A phenylalanine stands out from a helix at the heart of this site, with glutamates further along the helix and an acidic loop close by. The target is a polysaccharide biosynthesis domain-containing protein, and the binder is a nanobody, numbered sequentially rather than by an antibody scheme. Every structure and binding outcome here was computed, and none was measured.

Target sequence: MSISDELGASELIAGGSVLSRPAEEFENDQTVEAMWAMKAFEHAEVYFNILCSVDPKILRLTPHDDSIYKTFREQFPELKIENIDEDEMKSKEGKDKWRPFCEQFKDVVEDYSFGTLLRIDSTGDYSEKNSTLVPRIQFYAIELARNREGYNDVVRSKYKPSKASS

Starting nanobody: DVQLVESGGGLVQAGGSLGLSCAASGTISSLYIMGWYRQAPGKQREMVATSITSSIIVYADSAKGRFTISRDNAKNTVYLQMNSLKPEDTAVYYCNYRSMGYGQPRGNYWGQGTQVTVSS

A model of the two together, with the target as the first chain:
């Protein structure tokens, strides 16, 4: 099940949907930038709840998952993804390395550039120190790899939803 | 339940500065957004600045370069420093707190609002 299908198109791709709207609608939408921040937070909430509920190895995030994962590991065969080195990823060298990957999907993945929250440590939840903002395509690459390579397996047992205890 | 206590509003001359603060108390989530919105009479409420984390911050175009949001997680408090104020910044400013619902109560809370008036 694709996370985009579960969240609805308008909530997940508000930035992309807004950019494709007629010009007169843009003049009336003074909160476009504010909405992306809330959409990123809501996306993270839904995605994490899904990770708590299903086997990540069967999770599909886009119609292009296989291509994204294959290309990612071809270009980043040894990149450690269990715990992300945020400083390296956000450095000039890191950005220069990631840019060609992301640009490959510009016309393939509709929401490739949406601001998206990524967990730094795959064994943790979204928290103040465990969240960073990345382009959606970079989130897809890393999370698809985490899902397929077993790094997200622990989330379901560690954070399994339950009735409120108090 | 989360309670929000806003302070710092008032009257200021154009070109002047004001600092707003908003402290959250009660059942506070491990991850939450705090931010500032404003609403002038007859206008829609609009985002001014949002802190997703202390380091992930979003500003409205009208606020960039003039306003600075900051966050003290130890006090669960968000601040808005407003510089180079203009008459069009006159509005009621609202603090917003939003939390994730996984393993914690989902919440979306608003403060009572504080009036900011910028005279020419």
């Amino acid at each position: 099940m694709s996370i985009s299908d579960e969240l609805g198109a308008s909530e997940l791709i508000a930035g992309g949907s807004v950019l494709s709207r007629p010009a007169e609608e843009f003049e009336n939408d003074q909160t476009v930038e504010a909405m992306w921040a809330m959409k990123a937070f809501e996306h993270a909430e839904v995605y994490f709840n899904i990770l708590c509920s299903v086997d990540p190895k069967i999770l599909r995030l886009t119609p292009h998952d296989d291509s994204i994962y294959k290309t990612f590991r071809e270009q980043f065969p040894e990149l450690k993804i269990e715990n992300i080195d945020e400083d390296e990823m956000k450095s000039k060298e890191g950005k220069d390395k990631w840019r060609p990957f992301c640009e490959q999907f510009k016309d393939v993945v509709e929401d490739y550039s949406f601001g998206t929250l990524l967990r730094i440590d795959s064994t943790g939840d979204y928290s103040e120190k465990n969240s960073t903002l990345v382009p959606r395509i970079q989130f897809y690459a890393i999370e698809l790899a985490r899902n397929r390579e077993g790094y997200n397996d622990v989330v379901r047992s560690k954070y399994k939803p339950s009735k409120a205890s108090s | 339940d989360v309670q929000l206590v806003e302070s710092g509003g008032g009257l200021v001359q154009a070109g002047g500065s004001l600092g707003l603060s908003c402290a959250a108390s009660g059942t506070i989530s491990s991850l939450y957004i705090m931010g500032w919105y404003r609403q002038a009479p007859g206008k829609q409420r609009e985002m001014v600045a949002t802190s997703i984390t202390s380091s992930i911050i979003v500003y409205a175009d009208s606020a960039k370069g003039r306003f600075t949001i900051s966050r003290d997680n130890a006090k669960n408090t968000v601040y808005l420093q407003m510089n180079s104020l203009k008459p069009e910044d006159t509005a009621v400013y609202y603090c917003n707190y939003r939390s994730m619902g996984y393993g914690q109560p989902r919440g979306n809370y608003w403060g009572q609002g504080t009036q900011v008036t910028v005279s020419s």

That phenylalanine, target F41, began in contact with binder L31, I33 and M100. Each variant was built on the baseline, meaning the best design up to that point.

## Positions 50 and 96

T50->R + N96->F put bulky side chains at two binder positions that had no steady contact with the target. The variant was predicted to bind more weakly than the baseline. It had no reliable pose, and the contacts offer no explanation.

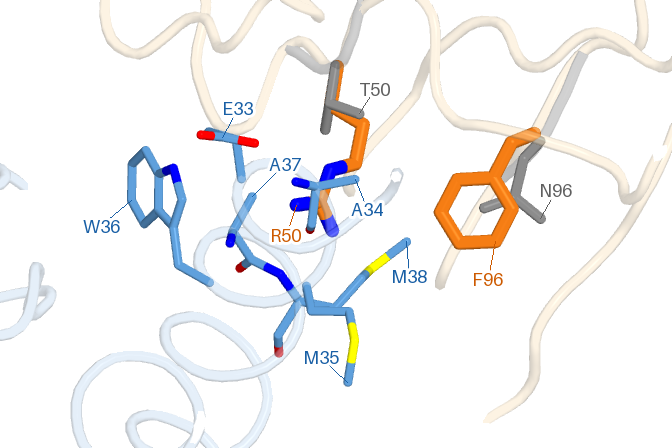
T50->R + N96->F on the baseline pose near target E33 to M38, with old side chains gray, new ones orange and target residues blue. Dashes in these pictures mark polar contacts in a single prediction; some don't hold up in repeat predictions, and the text doesn't count them.

## Positions 52, 102 and 106

I52->V + Y102->L + R106->P changed three contacts. I52 lay against target A37 and L117, Y102 touched target F48 and hydrogen-bonded to D125 and the Y126 backbone, and R106 formed a salt bridge with target E45. Predicted binding went down, and no clear pose emerged. Giving up a hydroxyl and a positive charge together may have cost too much polar contact.

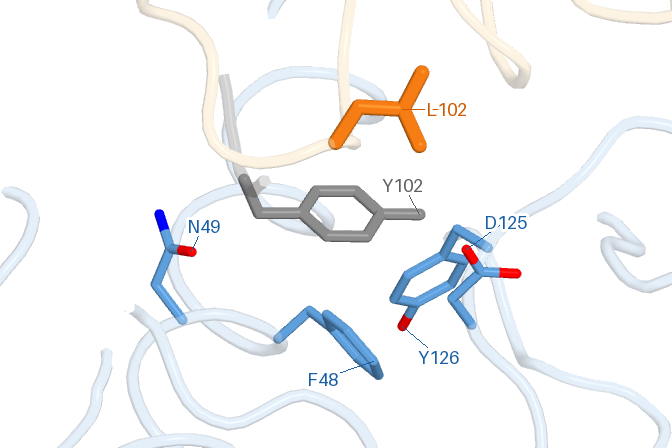
Y102->L on the baseline pose, with target F48, N49, D125 and Y126.

## Positions 55, 101 and 102

In S55->R + G101->D + Y102->Q, the serine had no regular partner, the glycine's backbone bonded to target E45, and the tyrosine bridged target F48, D125 and Y126. The model suggested better recognition of the target, and this became the baseline.

The pose shifted. R55 formed a salt bridge with target E86, Q102 rested on target Y159, and D101 had no steady contact. The new charge pair is a plausible source of the gain, though it was never tested alone.

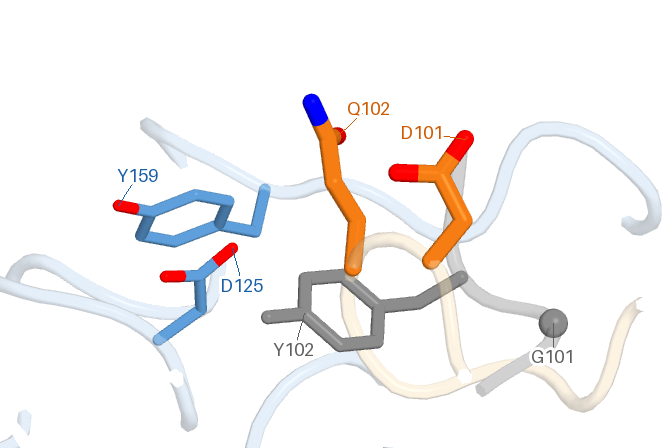
Y102->Q + G101->D with target D125 and Y159, the old binder overlaid on the new pose.

## Positions 33 and 58

I33->T + V58->S made two greasy residues polar. I33 sat against target M38 and F41, while V58 only grazed target A37. The nanobody came out far stickier in the prediction, and both substitutions were carried forward.

In another shifted pose, T33 kept both contacts and S58 hydrogen-bonded to the backbone of target V32 and A34. D101 gained a backbone bond to target N49, Q102 reached target D125 and Y126, and I52 left target L117. A small hydroxyl can satisfy exposed backbone as valine cannot, which may have helped reseat the binder.

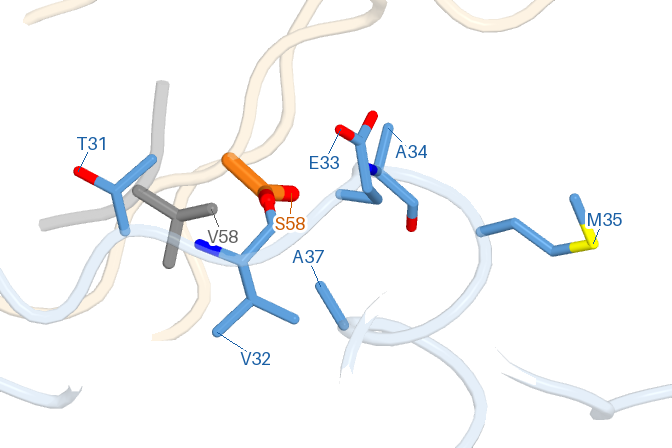
V58->S with target T31 to M35 and A37.

## Positions 30 and 53

S30->A + T53->I removed two hydroxyls. S30 brushed target D125 and E128, and T53 leaned on E128. The modelled interaction lost a great deal of strength and had no dependable pose. Purely nonpolar groups may be poor neighbours for this acidic loop.

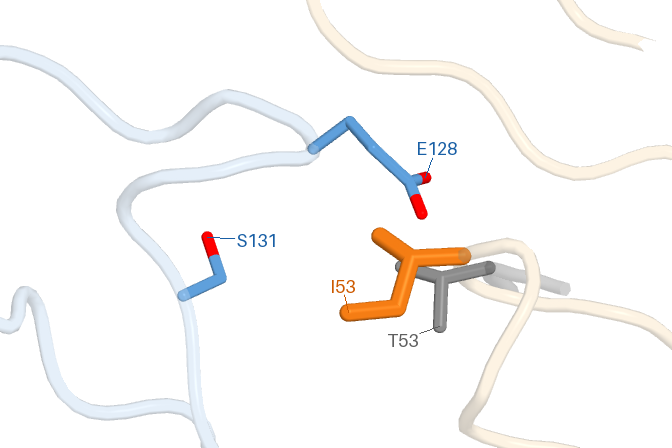
T53->I with target E128 and S131.

## Positions 52 and 100

I52->L + M100->L kept both positions hydrophobic. I52 touched target A37, and M100 nestled among target F41, A44, E45 and Y126. Predicted binding was much weaker than the baseline's, with the pose unresolved. Shape may matter here, since leucine branches differently from isoleucine and lacks methionine's slender reach.

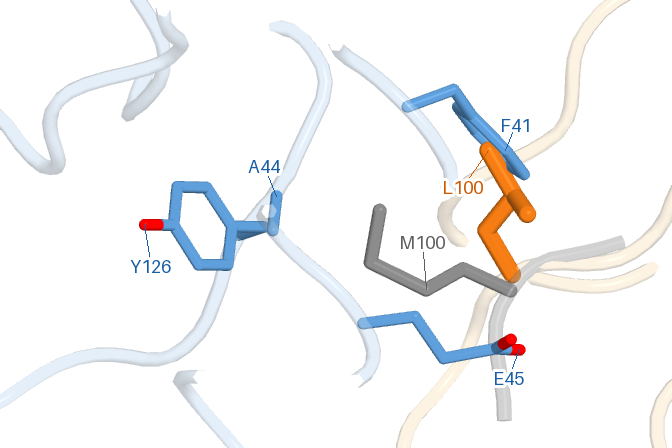
M100->L on the baseline pose, with target F41, A44, E45 and Y126.

## Positions 50 and 58

T50->P + S58->D replaced a threonine that skimmed target M38 and the serine bonded to the backbone of target V32 and A34. Computed binding fell sharply, leaving no trustworthy pose. Charged aspartate cannot donate a hydrogen bond as serine does, and proline may have distorted the binder's strand.

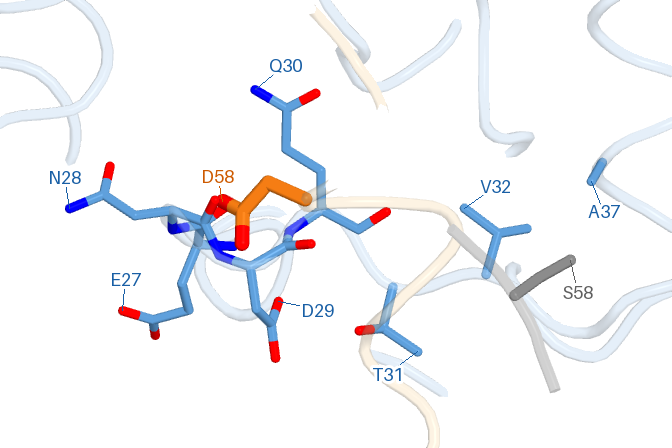
S58->D on the baseline pose, with target E27 to V32 and A37.

## Positions 31 and 33

L31->D + T33->I altered two neighbours of target F41. L31 also touched target Y126 and S127, and T33 touched target M38. According to the model, recognition was probably badly impaired, and no pose was convincing. Isoleucine had worked at 33 in earlier designs, so suspicion falls more on placing a charge against two aromatic rings.

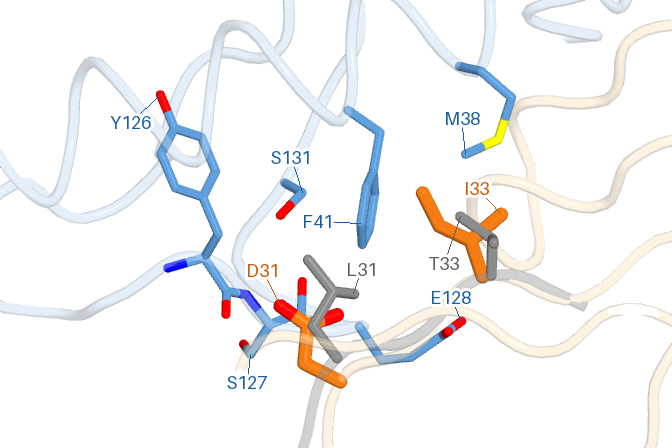
L31->D + T33->I on the baseline pose, with target M38, F41 and Y126 to E128.

## Positions 58 and 101

S58->N + D101->E enlarged two polar residues. S58 bonded to target V32 and A34, while D101 lay against target E45 and used its backbone to bond to E45 and N49. The binder was predicted to be far less sticky and found no settled pose. Asparagine may not fit serine's space, or glutamate may bring its charge too near E45.

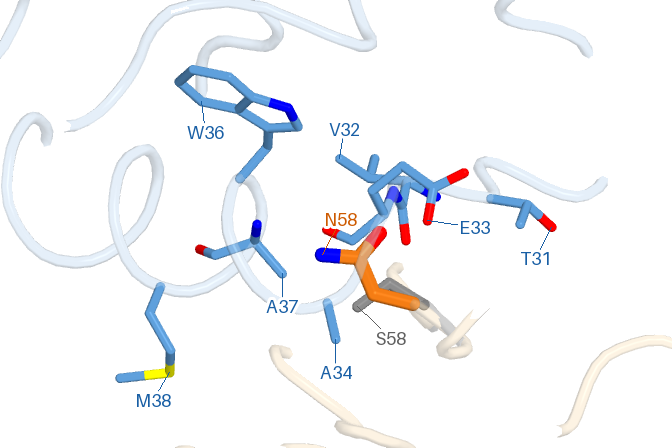
S58->N on the baseline pose, with target T31 to A34 and W36 to M38.

## Positions 54 and 102

S54->V + Q102->I made two hydrogen-bonding residues nonpolar. S54 held target E128 through side chain and backbone, and Q102 touched target F48, D125 and Y126, bonding to the Y126 backbone. The predicted interaction weakened greatly, with no clear placement. Neither new side chain can hydrogen-bond, which probably loosened the hold on this loop.

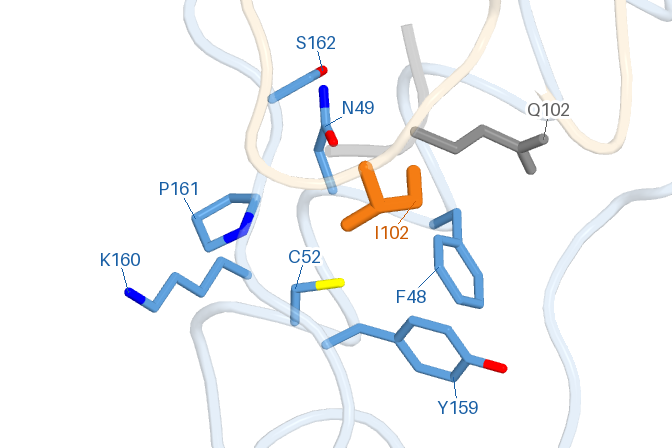
Q102->I with target F48, N49, C52 and Y159 to S162.

## Positions 54, 56 and 98

S54->A + I56->E + R98->K touched three patches. S54 bonded to target E128, I56 lay on target Q30, T132 and L133, and R98 contacted target M38 and paired with E42. Binding was computed to be much weaker, and the pose was uncertain. Possible causes include the missing hydroxyl, another acid on an acidic surface and lysine's shorter reach.

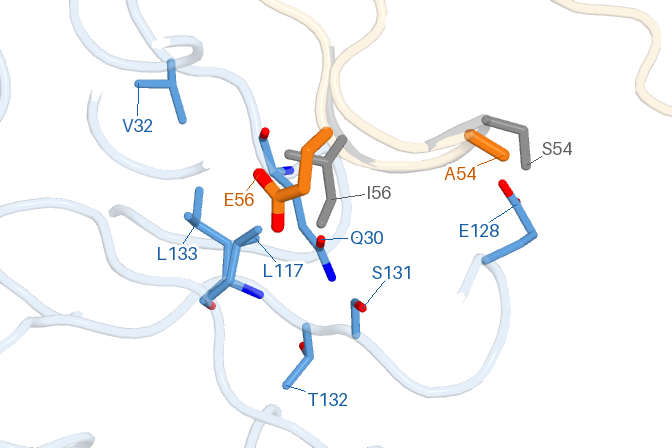
I56->E + S54->A on the baseline pose, with target Q30, V32, L117, E128 and S131 to L133.

## Positions 58 and 59

S58->R + Y59->D replaced the serine bonded to target V32 and A34, along with a tyrosine that had no lasting target contact. Predicted binding dropped steeply, without a reliable pose. Arginine may simply be too large for a position so close to the target's backbone.

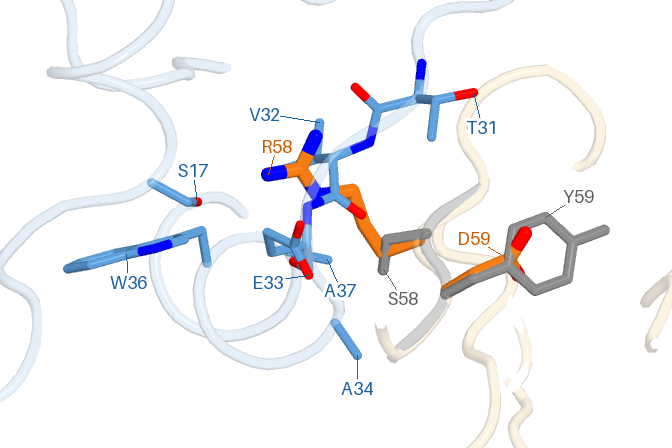
S58->R + Y59->D on the baseline pose, with target S17, T31 to A34, W36 and A37.

## Positions 30 and 99

S30->D + S99->G changed two lightly engaged serines, S30 near target D125 and E128, and S99 near target F41 and E45. The model pointed to greatly enhanced recognition, and this became the baseline.

D30 settled against target D125 and S127, despite sharing D125's charge, while G99 still made only glancing contact. Binder G103 gained a backbone bond to target N49. Meanwhile I56 lost target L133, R98 lost M38, and R106 lost its salt bridge to E45. Glycine may have let CDR3 relax against the helix, but the contacts do not explain so large a gain.

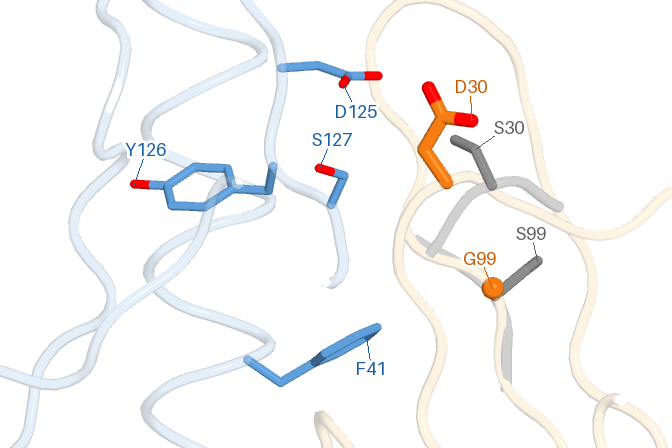
S30->D + S99->G with target F41, D125, Y126 and S127.

## Positions 53, 54 and 56

T53->L + S54->L + I56->V made CDR2 less polar. T53 rested on target E128, S54 bonded to it, and I56 touched target Q30. The variant was far less sticky in the prediction.

The pose shifted, with L53 reaching target L117, E128 and S131, and V56 grazing L133. L54 kept only the backbone bond to E128. Binder R71 gained a salt bridge to that glutamate, but binder N73 lost its bond there and T33 left target M38. The new contacts apparently could not replace the old polar network.

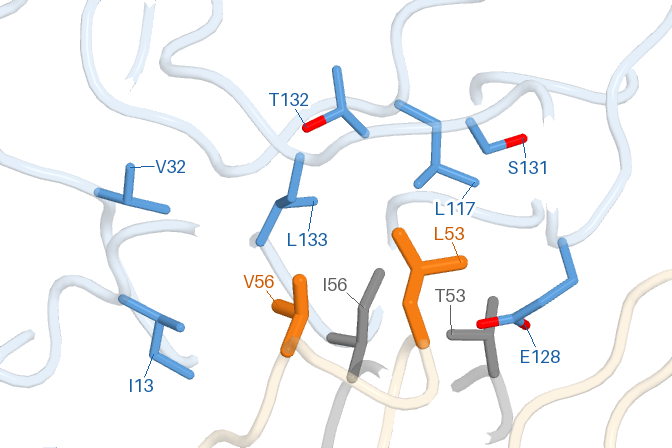
T53->L + I56->V with target I13, V32, L117, E128 and S131 to L133.

## Positions 57 and 100

I57->Q + M100->Y changed a residue paired backbone to backbone with target V32, and the methionine among target F41, A44, E45 and Y126. The modelled interaction lost much of its strength and had no firm pose. As with leucine earlier, the pocket may not accept a side chain shaped unlike methionine, though glutamine could also have unsettled the pairing.

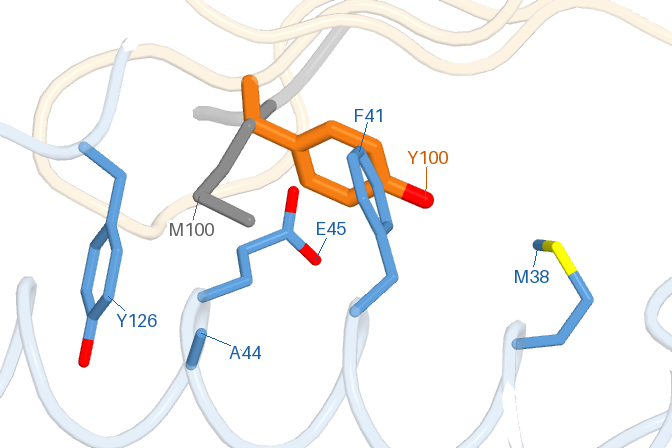
M100->Y on the baseline pose, with target M38, F41, A44, E45 and Y126.

## Positions 33, 54 and 98

In T33->V + S54->L + R98->K, the threonine touched target M38 and F41, the serine bonded to target E128, and the arginine lay on target F41 while pairing with E42 and E45. Predicted binding was far weaker than the baseline's.

V33 preserved its contacts, but L54 hardly reached E128, and K98 kept F41 and E45 while losing E42. The lost polar links are the likely cost, since arginine's broad tip can span two acids more readily than lysine's.

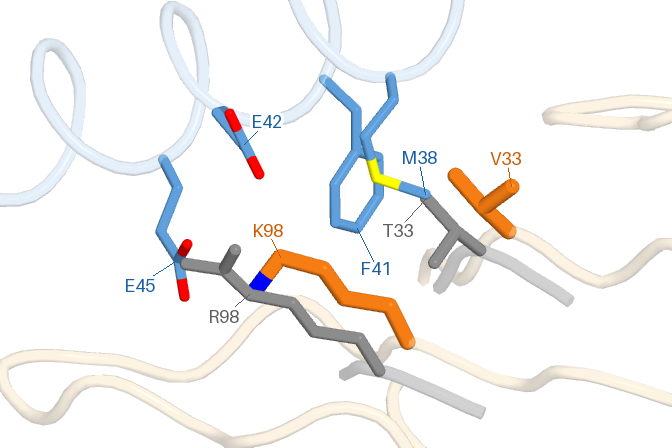
R98->K + T33->V with target M38, F41, E42 and E45.

## Positions 56, 58 and 59

I56->R + S58->Q + Y59->R put long polar side chains in CDR2. I56 touched target Q30, S58 bonded to the target V32 backbone, and Y59 skimmed target V32 to A34. Computed binding declined steeply.

The binder moved, with R56 and R59 forming salt bridges to target E24 and E25, and Q58 bonding to target W36. R56 also came near the positive target K90, and T33 lost target M38. The new bridges seem to have come at the expense of a closer fit.

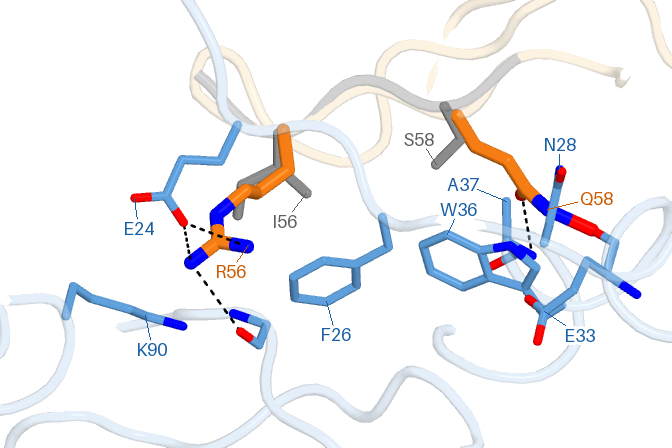
I56->R + S58->Q with target E24, F26, W36, K90 and L133, the old binder overlaid on the new pose.

## Positions 99 and 102

G99->I + Q102->E replaced the glycine skirting target F41 and E45, and the glutamine that touched target F48 and D125 and bonded to the Y126 backbone. The model indicated severely impaired recognition and gave no credible pose. Isoleucine could crowd or stiffen CDR3, while glutamate would place a negative charge beside D125.

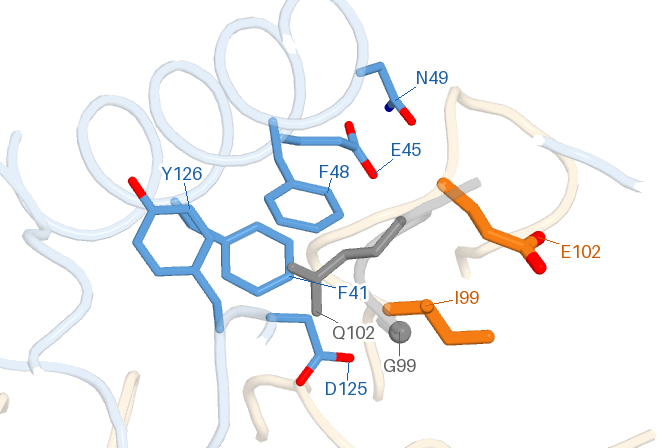
Q102->E + G99->I on the baseline pose, with target F41, E45, F48, N49, D125 and Y126.

## What the target wants

The best design carried S30->D + I33->T + S55->R + V58->S + S99->G + G101->D + Y102->Q. It had a confidently modelled interface and was predicted to bind far better than the start.

Final nanobody: DVQLVESGGGLVQAGGSLGLSCAASGTISDLYTMGWYRQAPGKQREMVATSITSRIISYADSAKGRFTISRDNAKNTVYLQMNSLKPEDTAVYYCNYRGMDQGQPRGNYWGQGTQVTVSS

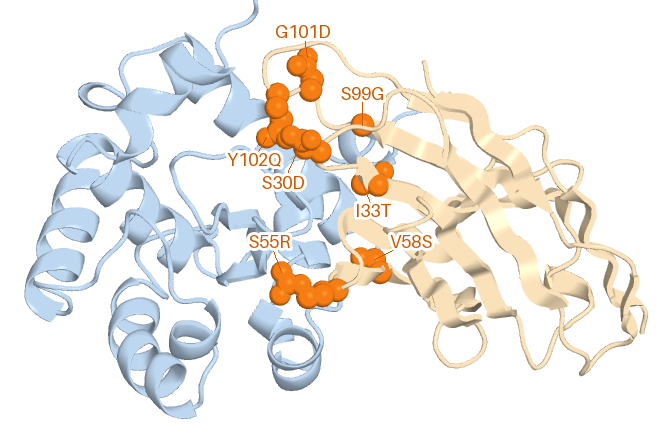
The whole final complex, with the target pale blue, the binder pale orange and side chains that differ from the start as orange spheres.

Because substitutions always came in groups, preferences at single positions remain inferences. The predictions favor surrounding target F41 with binder L31, T33, I52 and a flexible M100. Around that core, they favor arginines facing acids, with binder R98 at target E42 and E45 and R55 at target E86. They also favor hydrogen bonds from binder S54 and N73 to target E128, from Q102 to the target Y126 backbone, and from the CDR3 backbone to target E45 and N49.

Small residues appear to suit binder positions 58 and 99, with serine against the target V32 backbone and glycine beside the helix. The changes to avoid are bulk at those two positions, loss of the hydroxyls at 53 and 54, a charge at 31 and a different shape at 100. Added acids need case-by-case judgment: D30 and D101 both belonged to the design with the best predicted binding, whereas every variant with an acid at 31, 56, 58, 59 or 102 fared much worse.